Biochemist: The target is a SRA1/Sec31 domain-containing protein from Mucorales: MSPSPTAPPKAPPPPSTDFRNATIENHWNDPPDAIFKKRERTAEENGNNNKHDRDSIAQAMRSILGQCESCFTSGPNKRIFQDTQGRINGMLEELEKNEIPDRVVQSLNEFSQALQDKDWTKSLDIHTRLMTTEYDKHGNWLIGLKRLVDLAQKASS

The starting minibinder is: RFRRFMERFRREMRRLLRNGRASAADFFDLADDFMTDFYEEMDEDDDGDDEREFREEFDRFMKELYREALAYLRRRSQ

Co-folded model of the target and the binder:
């Protein structure tokens, strides 16, 4: 009785290698592979899909920022907008340097499209998802994205 | 004044955490409210140094708050 005091700290349950390579591919591997198959022949070397998304995001963000800029021209709202613009420009710099993972770029593309469609609920849902997974590395501009939704909503009303 | 804003901000965020019902959106909305209040009060007198200090301290505190929010979400999900 003495020796096996439930000694197994459950070593078997973690097929401890479940995470082998996991940190490398945990972002995008499982569900989207099916759609990726049609364009898969050089998925990693085919970063040109990402370039299209990056250009689309940048165009959308600059358009929305321009609309907001014309609306928030004085007073505290102008300063709030300028702070927001600075954070979004920081995001666009990271995007241009290809420093943002592909999965996040896809989410940003969905976010920018929802924002252009004035779908505030979808925009905020995407933002909340991003905040829960990406804040450690991208928090500064994630704060700006939330603010941008609010500003765009004000500018549209 | 800036320090008073940060003390009030911290106190209100902790109140939300103790409430036990706050959502992630509630935390970010409160943060937006405090940032708006700061910019509304600093508009006339200061042009750069106070804004820079506020932004640096705000970002530092939000990073600390993010760790607390993660702990809160973990606790809520059980």

All structures and binding outcomes here are predictions from modeled complexes, not measurements.

What happens in the first step, with binder mutations F28R, E40I and M42F?

Structural biologist: Predicted binding is weaker, so the start remains the parent sequence. There, F28 and E40 on binder helix 2 rest against target M131 and P76, and loop residue M42 against target R79. The variant cannot be placed reliably. Putting a charge against methionine may hurt, but that mutation isn't isolated.

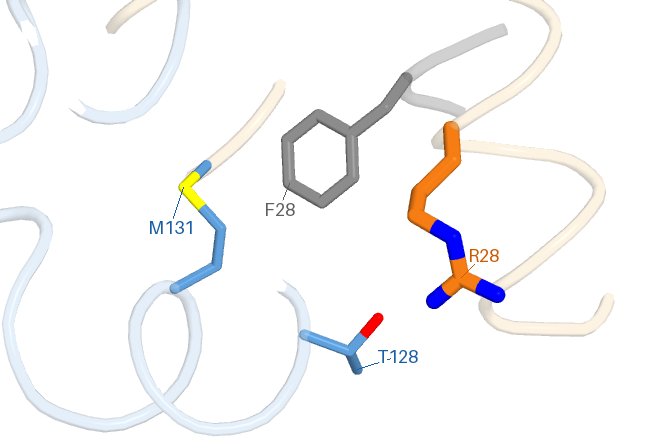
F28R overlaid on the parent's pose near target T128 and M131, with the old side chain gray, the new orange and target residues blue. Here and below, any dashes link polar atoms that lie close in one sampled model; the text counts only contacts that most of the models share.

Biochemist: What about D32S, M35Q and T36D on helix 2?

Structural biologist: They come out far ahead in the prediction and enter the parent sequence. Binder D32 pairs with target K146 and R147 but sits near the negative D150; serine hydrogen-bonds to both K146 and D150. Where methionine only leans on target R147, Q35 hydrogen-bonds to it and to target D83. Binder D36 stays against target I80 and adds a salt bridge to R147. Together they plausibly relieve repulsion and better satisfy this charged patch.

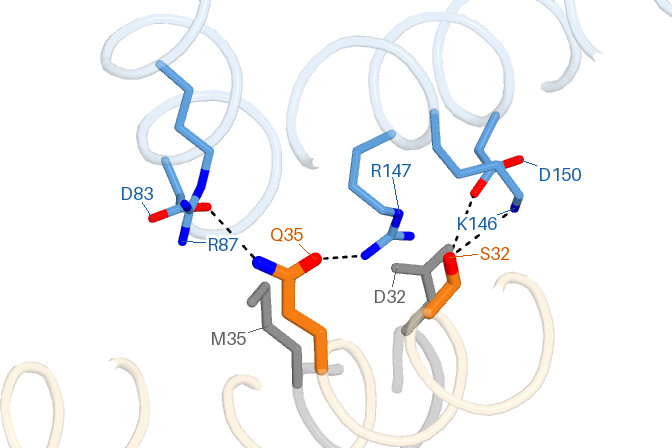
D32S and M35Q with target D83, R87, K146, R147 and D150.

Biochemist: And M42L alone, in the loop?

Structural biologist: Predicted binding is stronger, and leucine is kept. Both side chains only graze target R79, so the contacts don't explain the gain.

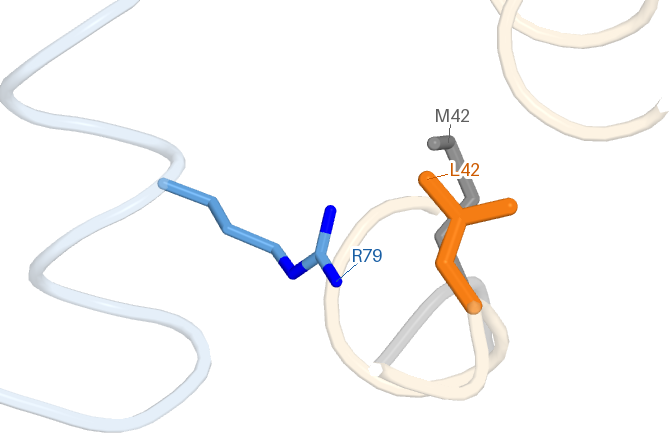
M42L beside target R79.

Biochemist: How do Y39F, E40A and E56R fare?

Structural biologist: They fall far behind in the prediction. On helix 2, F39 still lies against target R79, I80 and D83, but lacks the hydroxyl that bonds to D83. Binder Q35 also loses its bond to D83, so that carboxylate may be left short of partners. Binder A40 still meets target P76, and position 56 makes no lasting contact either way.

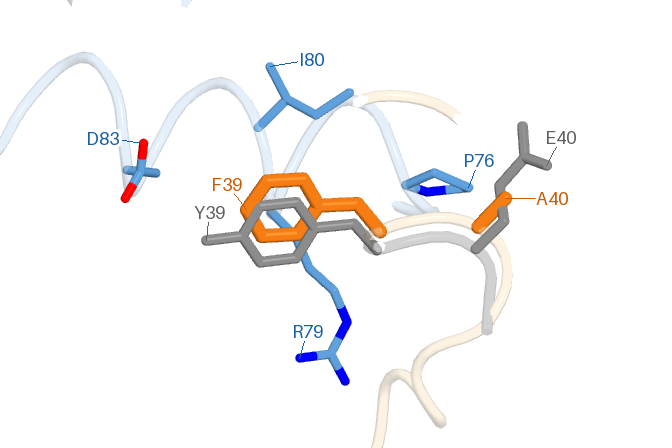
Y39F and E40A with target P76, R79, I80 and D83.

Biochemist: What does E57R do on helix 3?

Structural biologist: It makes predicted binding weaker. Neither side chain engages the target consistently, so the contacts leave the cost of this charge reversal unexplained.

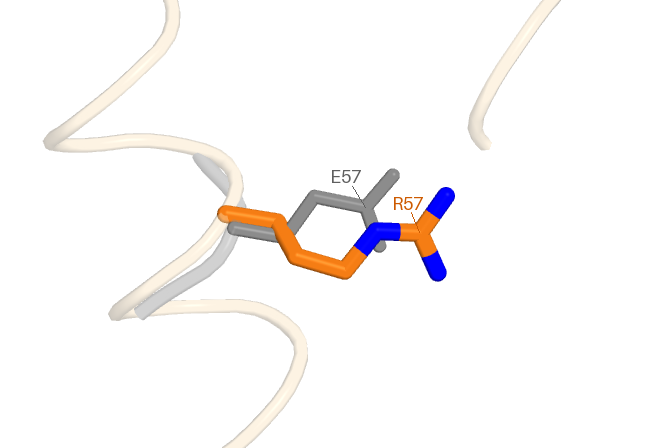
E57R, with no target residue close enough to draw.

Biochemist: What comes of Y39A, K63D and R76L?

Structural biologist: The variant comes out behind in the prediction. Binder A39 touches target P76 and I80 but cannot bond to D83. On helix 3, K63 hydrogen-bonds to target N140 and, through a backbone contact, Y135; aspartate merely brushes Y135 and I143. Those losses may outweigh removing a positive charge near target R87. Binder position 76 has no steady partner before or after.

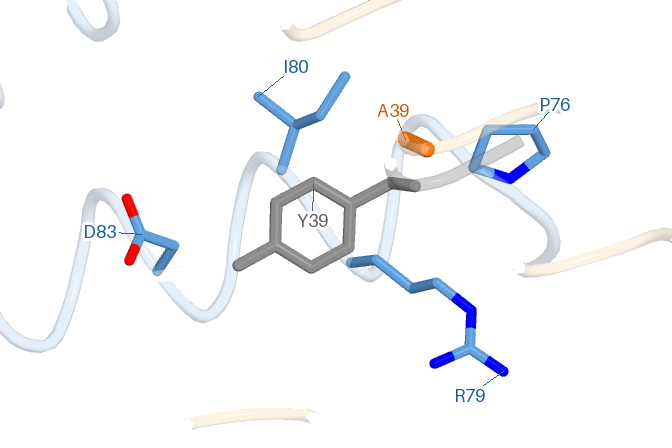
Y39A with target P76, R79, I80 and D83.

Biochemist: And the step with D29Y, D59L and K63H?

Structural biologist: Predicted binding is much weaker, with no dependable placement of the binder. In the parent, D29 on helix 2 forms a salt bridge with target K146, and D59 on helix 3 with target R87. Neutral replacements cannot supply that pairing, a likely cost, though binder K63 changes too.

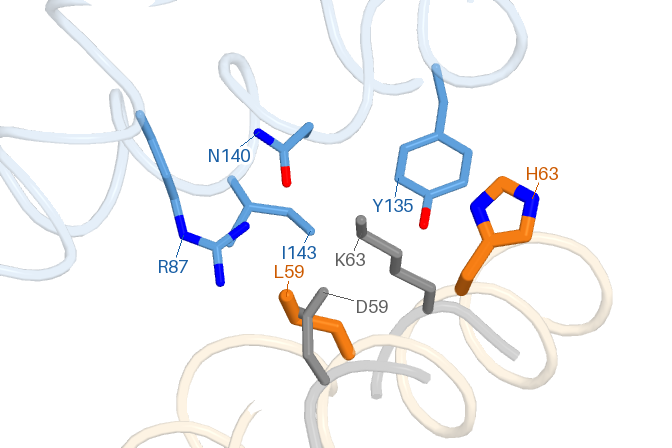
K63H and D59L overlaid on the parent's pose near target R87, Y135, N140 and I143.

Biochemist: Where do Q35Y, D36Y and R67V land?

Structural biologist: Far behind in the prediction. Binder Y35 hydrogen-bonds to target D83 and R87, and Y36 to target N77, but the salt bridge to R147 is gone and the binder shifts. On helix 3, V67 loses arginine's faint touch on target Y135. The rings may be too bulky here despite their new bonds.

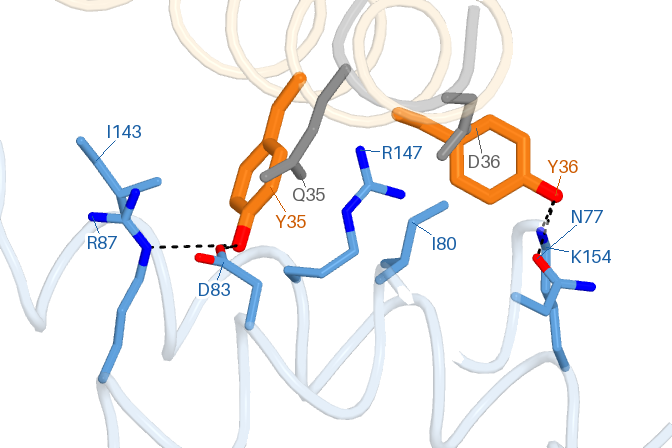
Q35Y and D36Y with target N77, I80, D83, R87, I143 and R147.

Biochemist: How about D36L, Y66L and R67N?

Structural biologist: Predicted binding is far weaker. Binder L36 meets target P76 instead of pairing with R147, which again suggests the acid matters. On helix 3, L66 keeps target Y135 but loses tyrosine's reach to M131 and I143, while N67 just skims target D136. Binder S32 also loses its bond to target K146.

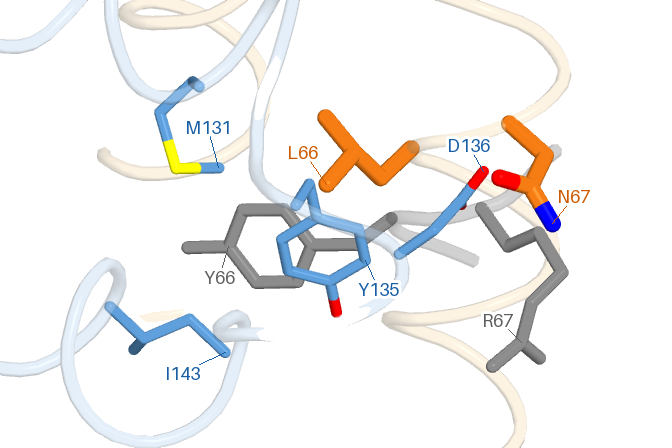
Y66L and R67N with target M131, Y135, D136 and I143.

Biochemist: What follows from A24R, D59E and K63Y?

Structural biologist: This step comes out far behind in the prediction, and its bound arrangement is uncertain. In the parent, A24 on helix 2 lightly touches target T128, D59 pairs with target R87, and K63 bonds to target N140. Glutamate preserves the charge at 59, but its effect cannot be separated from the other mutations.

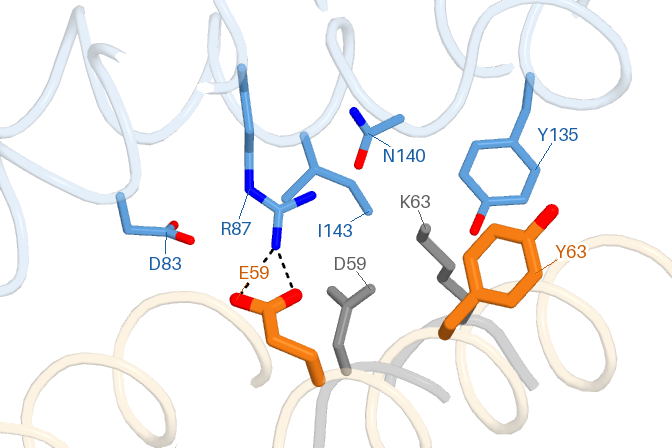
K63Y and D59E with target D83, R87, Y135, N140 and I143.

Biochemist: And L16A, on helix 1?

Structural biologist: Predicted binding is much weaker. Neither residue has a stable target contact, so the interface offers no explanation. Leucine may support the binder's own fold in a way the smaller alanine cannot.

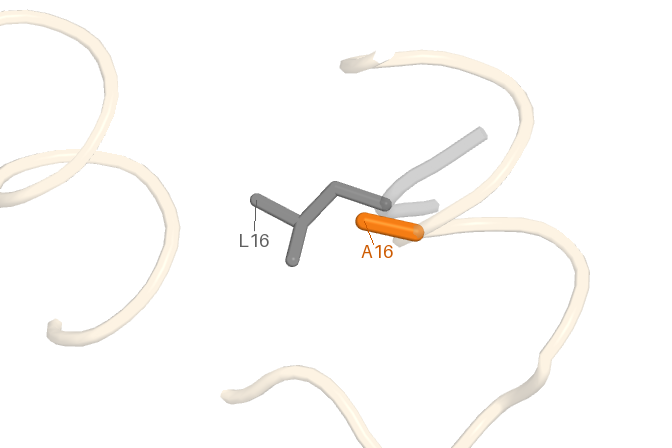
L16A, with no target residue within drawing range.

Biochemist: What happens with A25K, Y39A and Y66T?

Structural biologist: They come out ahead in the prediction, and all join the parent sequence. On helix 2, K25 gains a glancing contact with target L124, while A39 sits against target P76 and I80, giving up the bond to D83. Binder T66 keeps target M131 and Y135 but not I143. The binder shifts, bringing its L42 and F54 against target R79 and its Q35 against I80, although K63 loses its bond to target N140. Smaller side chains may allow that reseating. Y39A also appears in an earlier losing step, so credit belongs to the combination.

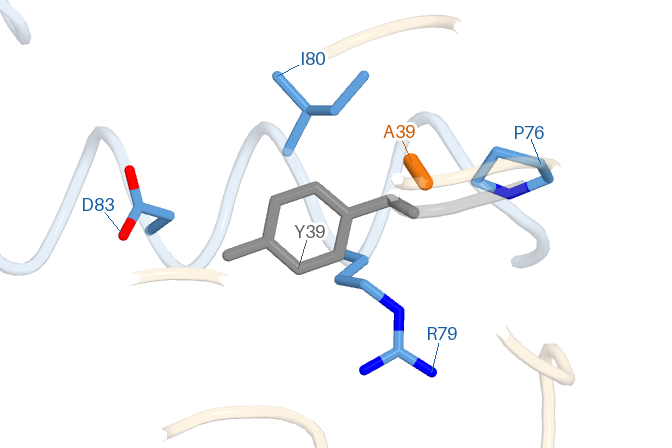
Y39A among target P76, R79, I80 and D83.

Biochemist: How do S23T, A24I and R76L compare?

Structural biologist: Their predicted binding is far weaker. Binder I24 rests on target T128 as alanine does, and binder positions 23 and 76 remain without steady partners. Elsewhere, binder Q35 loses target I80 and D83, and F54 loses R79. Extra bulk at 24 might disturb the seating.

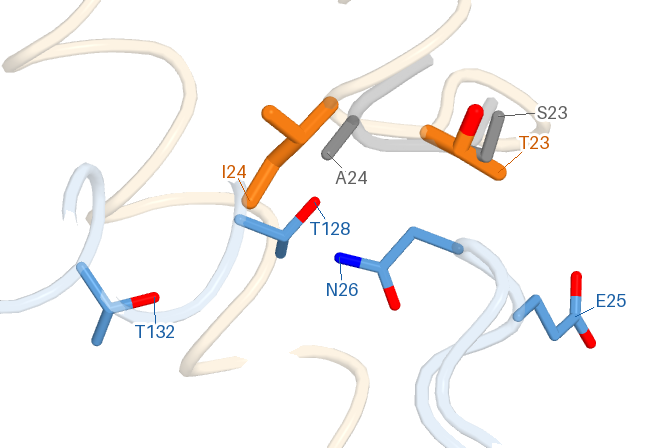
A24I and S23T near target E25, N26, T128 and T132, with the old binder overlaid on the new pose.

Biochemist: What about Q35R, E40L and L70F?

Structural biologist: They finish far behind in the prediction, with no trustworthy pose. In the parent, Q35 links target D83 and R147, E40 lies against target P76, and L70 on helix 3 against target T132. Arginine at 35 would bring positive charge beside R147, one possible cause.

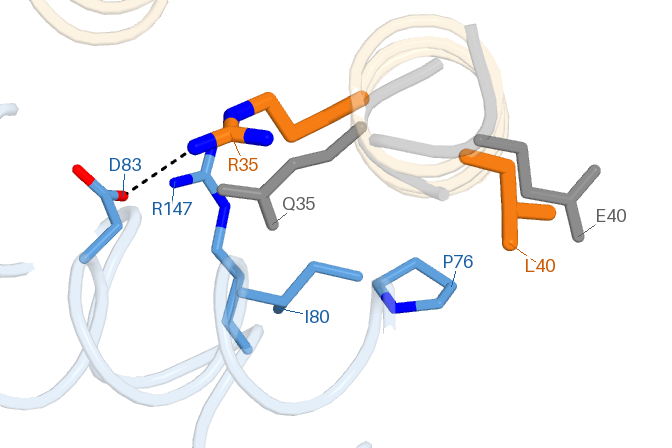
Q35R and E40L with target P76, I80, D83 and R147.

Biochemist: And S32K, F54W and K63L?

Structural biologist: Predicted binding is much weaker, and the new contacts cannot be read reliably. The parent's S32 bonds to target K146, R147 and D150, where lysine may be too long and too positive. Tryptophan could also crowd the spot where binder F54, on helix 3, covers target R79, I80 and D83. The parent's K63 has a backbone hydrogen bond with target Y135.

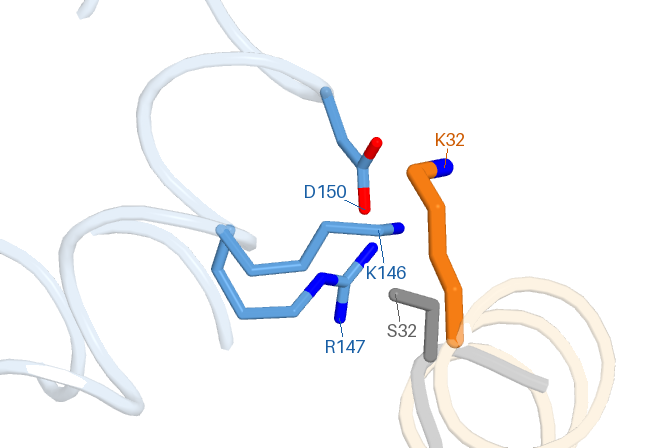
S32K overlaid on the parent's pose near target K146, R147 and D150.

Biochemist: What do L42W, E44F and E51K give?

Structural biologist: Far weaker predicted binding, without a well-defined complex. In the parent's loop, L42 contacts target R79 and E44 lies along target G75 and P76; E51 on helix 3 grazes target R79 and Q82. Large rings may not fit, and lysine might repel R79.

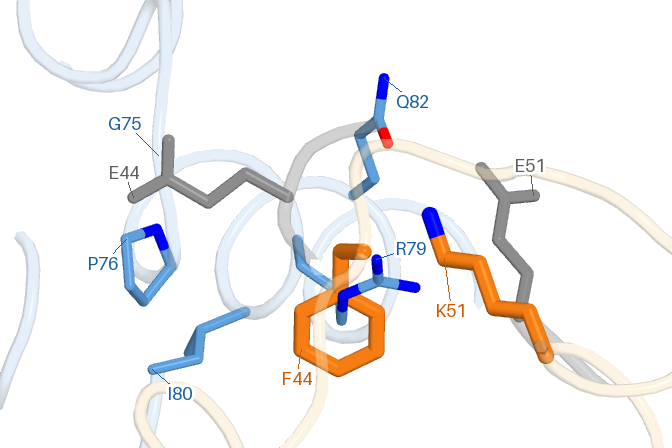
E44F and E51K overlaid on the parent's pose near target G75, P76, R79, I80 and Q82.

Biochemist: How does the step with Q35E, E40H and F54N turn out?

Structural biologist: It is far behind in the prediction, and the binder finds no convincing position. Glutamate at 35 cannot donate a hydrogen bond to target D83 as glutamine can, and may repel it. Asparagine at 54 removes the ring lying over target R79 and I80, while histidine at 40 changes the partner of target P76. Any could contribute.

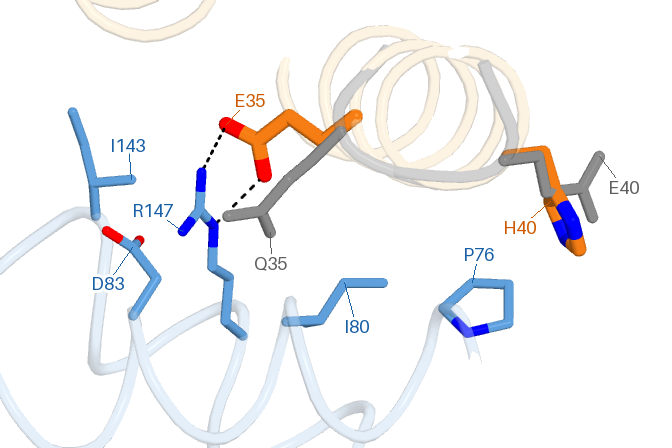
Q35E and E40H with target P76, I80, D83, I143 and R147.

Biochemist: What about A24T, L42F and E44G?

Structural biologist: Predicted binding is much weaker. Binder T24 keeps target T128, F42 trades packing against target R79 for a backbone hydrogen bond, and G44 loses target G75 and P76. Binder S32 also loses its bond to target R147. Glycine may loosen the loop, though it isn't tested alone.

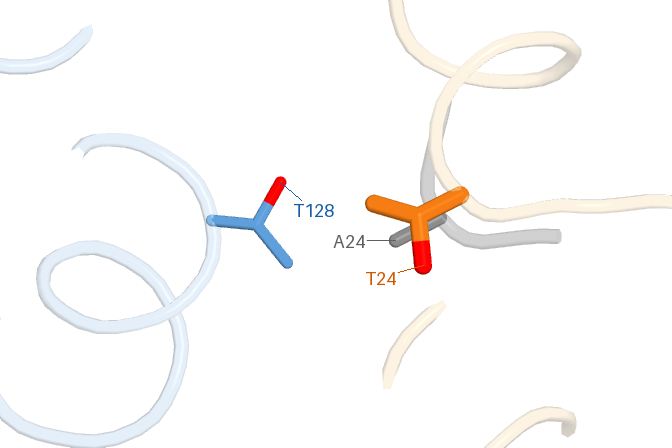
A24T beside target T128.

Biochemist: And D29Q, E44K and F54L?

Structural biologist: They come out far behind in the prediction. Binder Q29 holds target K146 by a hydrogen bond instead of a salt bridge, while K44 and L54 lose their predecessors' hold around target P76 and R79. The binder shifts and its K25 pairs with target D125, apparently too little compensation.

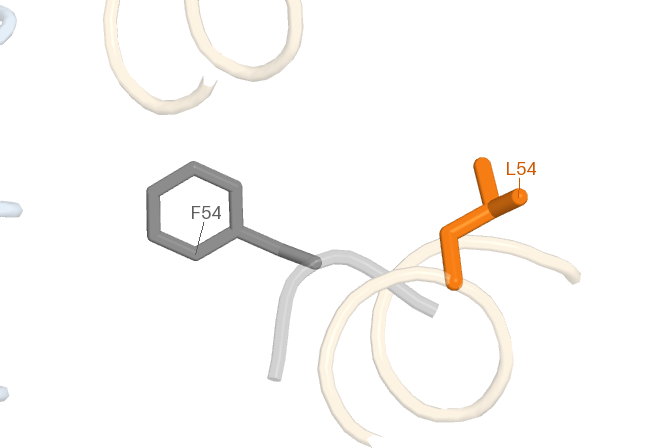
F54L, with the old binder overlaid on the new pose and no target residue close enough to draw.

Biochemist: Which design is best overall?

Structural biologist: The one carrying A25K, D32S, M35Q, T36D, Y39A, M42L and Y66T. Its predicted binding is far stronger than the start's, and its interface is modeled confidently.

Its sequence is: RFRRFMERFRREMRRLLRNGRASAKDFFDLASDFQDDFAEELDEDDDGDDEREFREEFDRFMKELTREALAYLRRRSQ

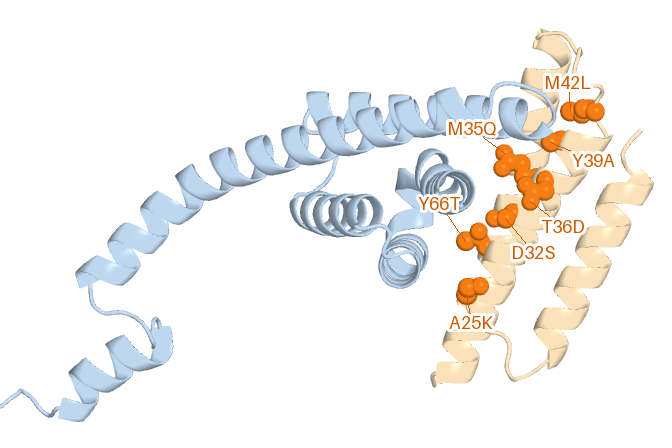
The whole final complex, with the target pale blue, the binder pale orange and side chains that differ from the start as orange spheres.

Biochemist: What does this target want from a binder?

Structural biologist: The predictions favor a polar center on binder helix 2: a small hydrogen-bonding serine at 32 for target K146, R147 and D150, and a neutral glutamine at 35 linking target D83 and R147. Aspartates at binder 29, 36 and 59 pair with target K146, R147 and R87, respectively.

Around that center, they favor close packing: binder F28 on target M131, F58 and M62 on target I143, L42 and F54 on target R79, and E40 and E44 along target P76. Alanine suits binder position 24, and small residues at 39 and 66 are favored together with K25.

The predictions disfavor bulky or charged replacements at binder 32 and 35, loss of the paired aspartates, and large rings in the loop, though these lessons come from combined mutations. The single mutations L16A and E57R are also ones to avoid: even residues without a steady target contact can matter to predicted binding.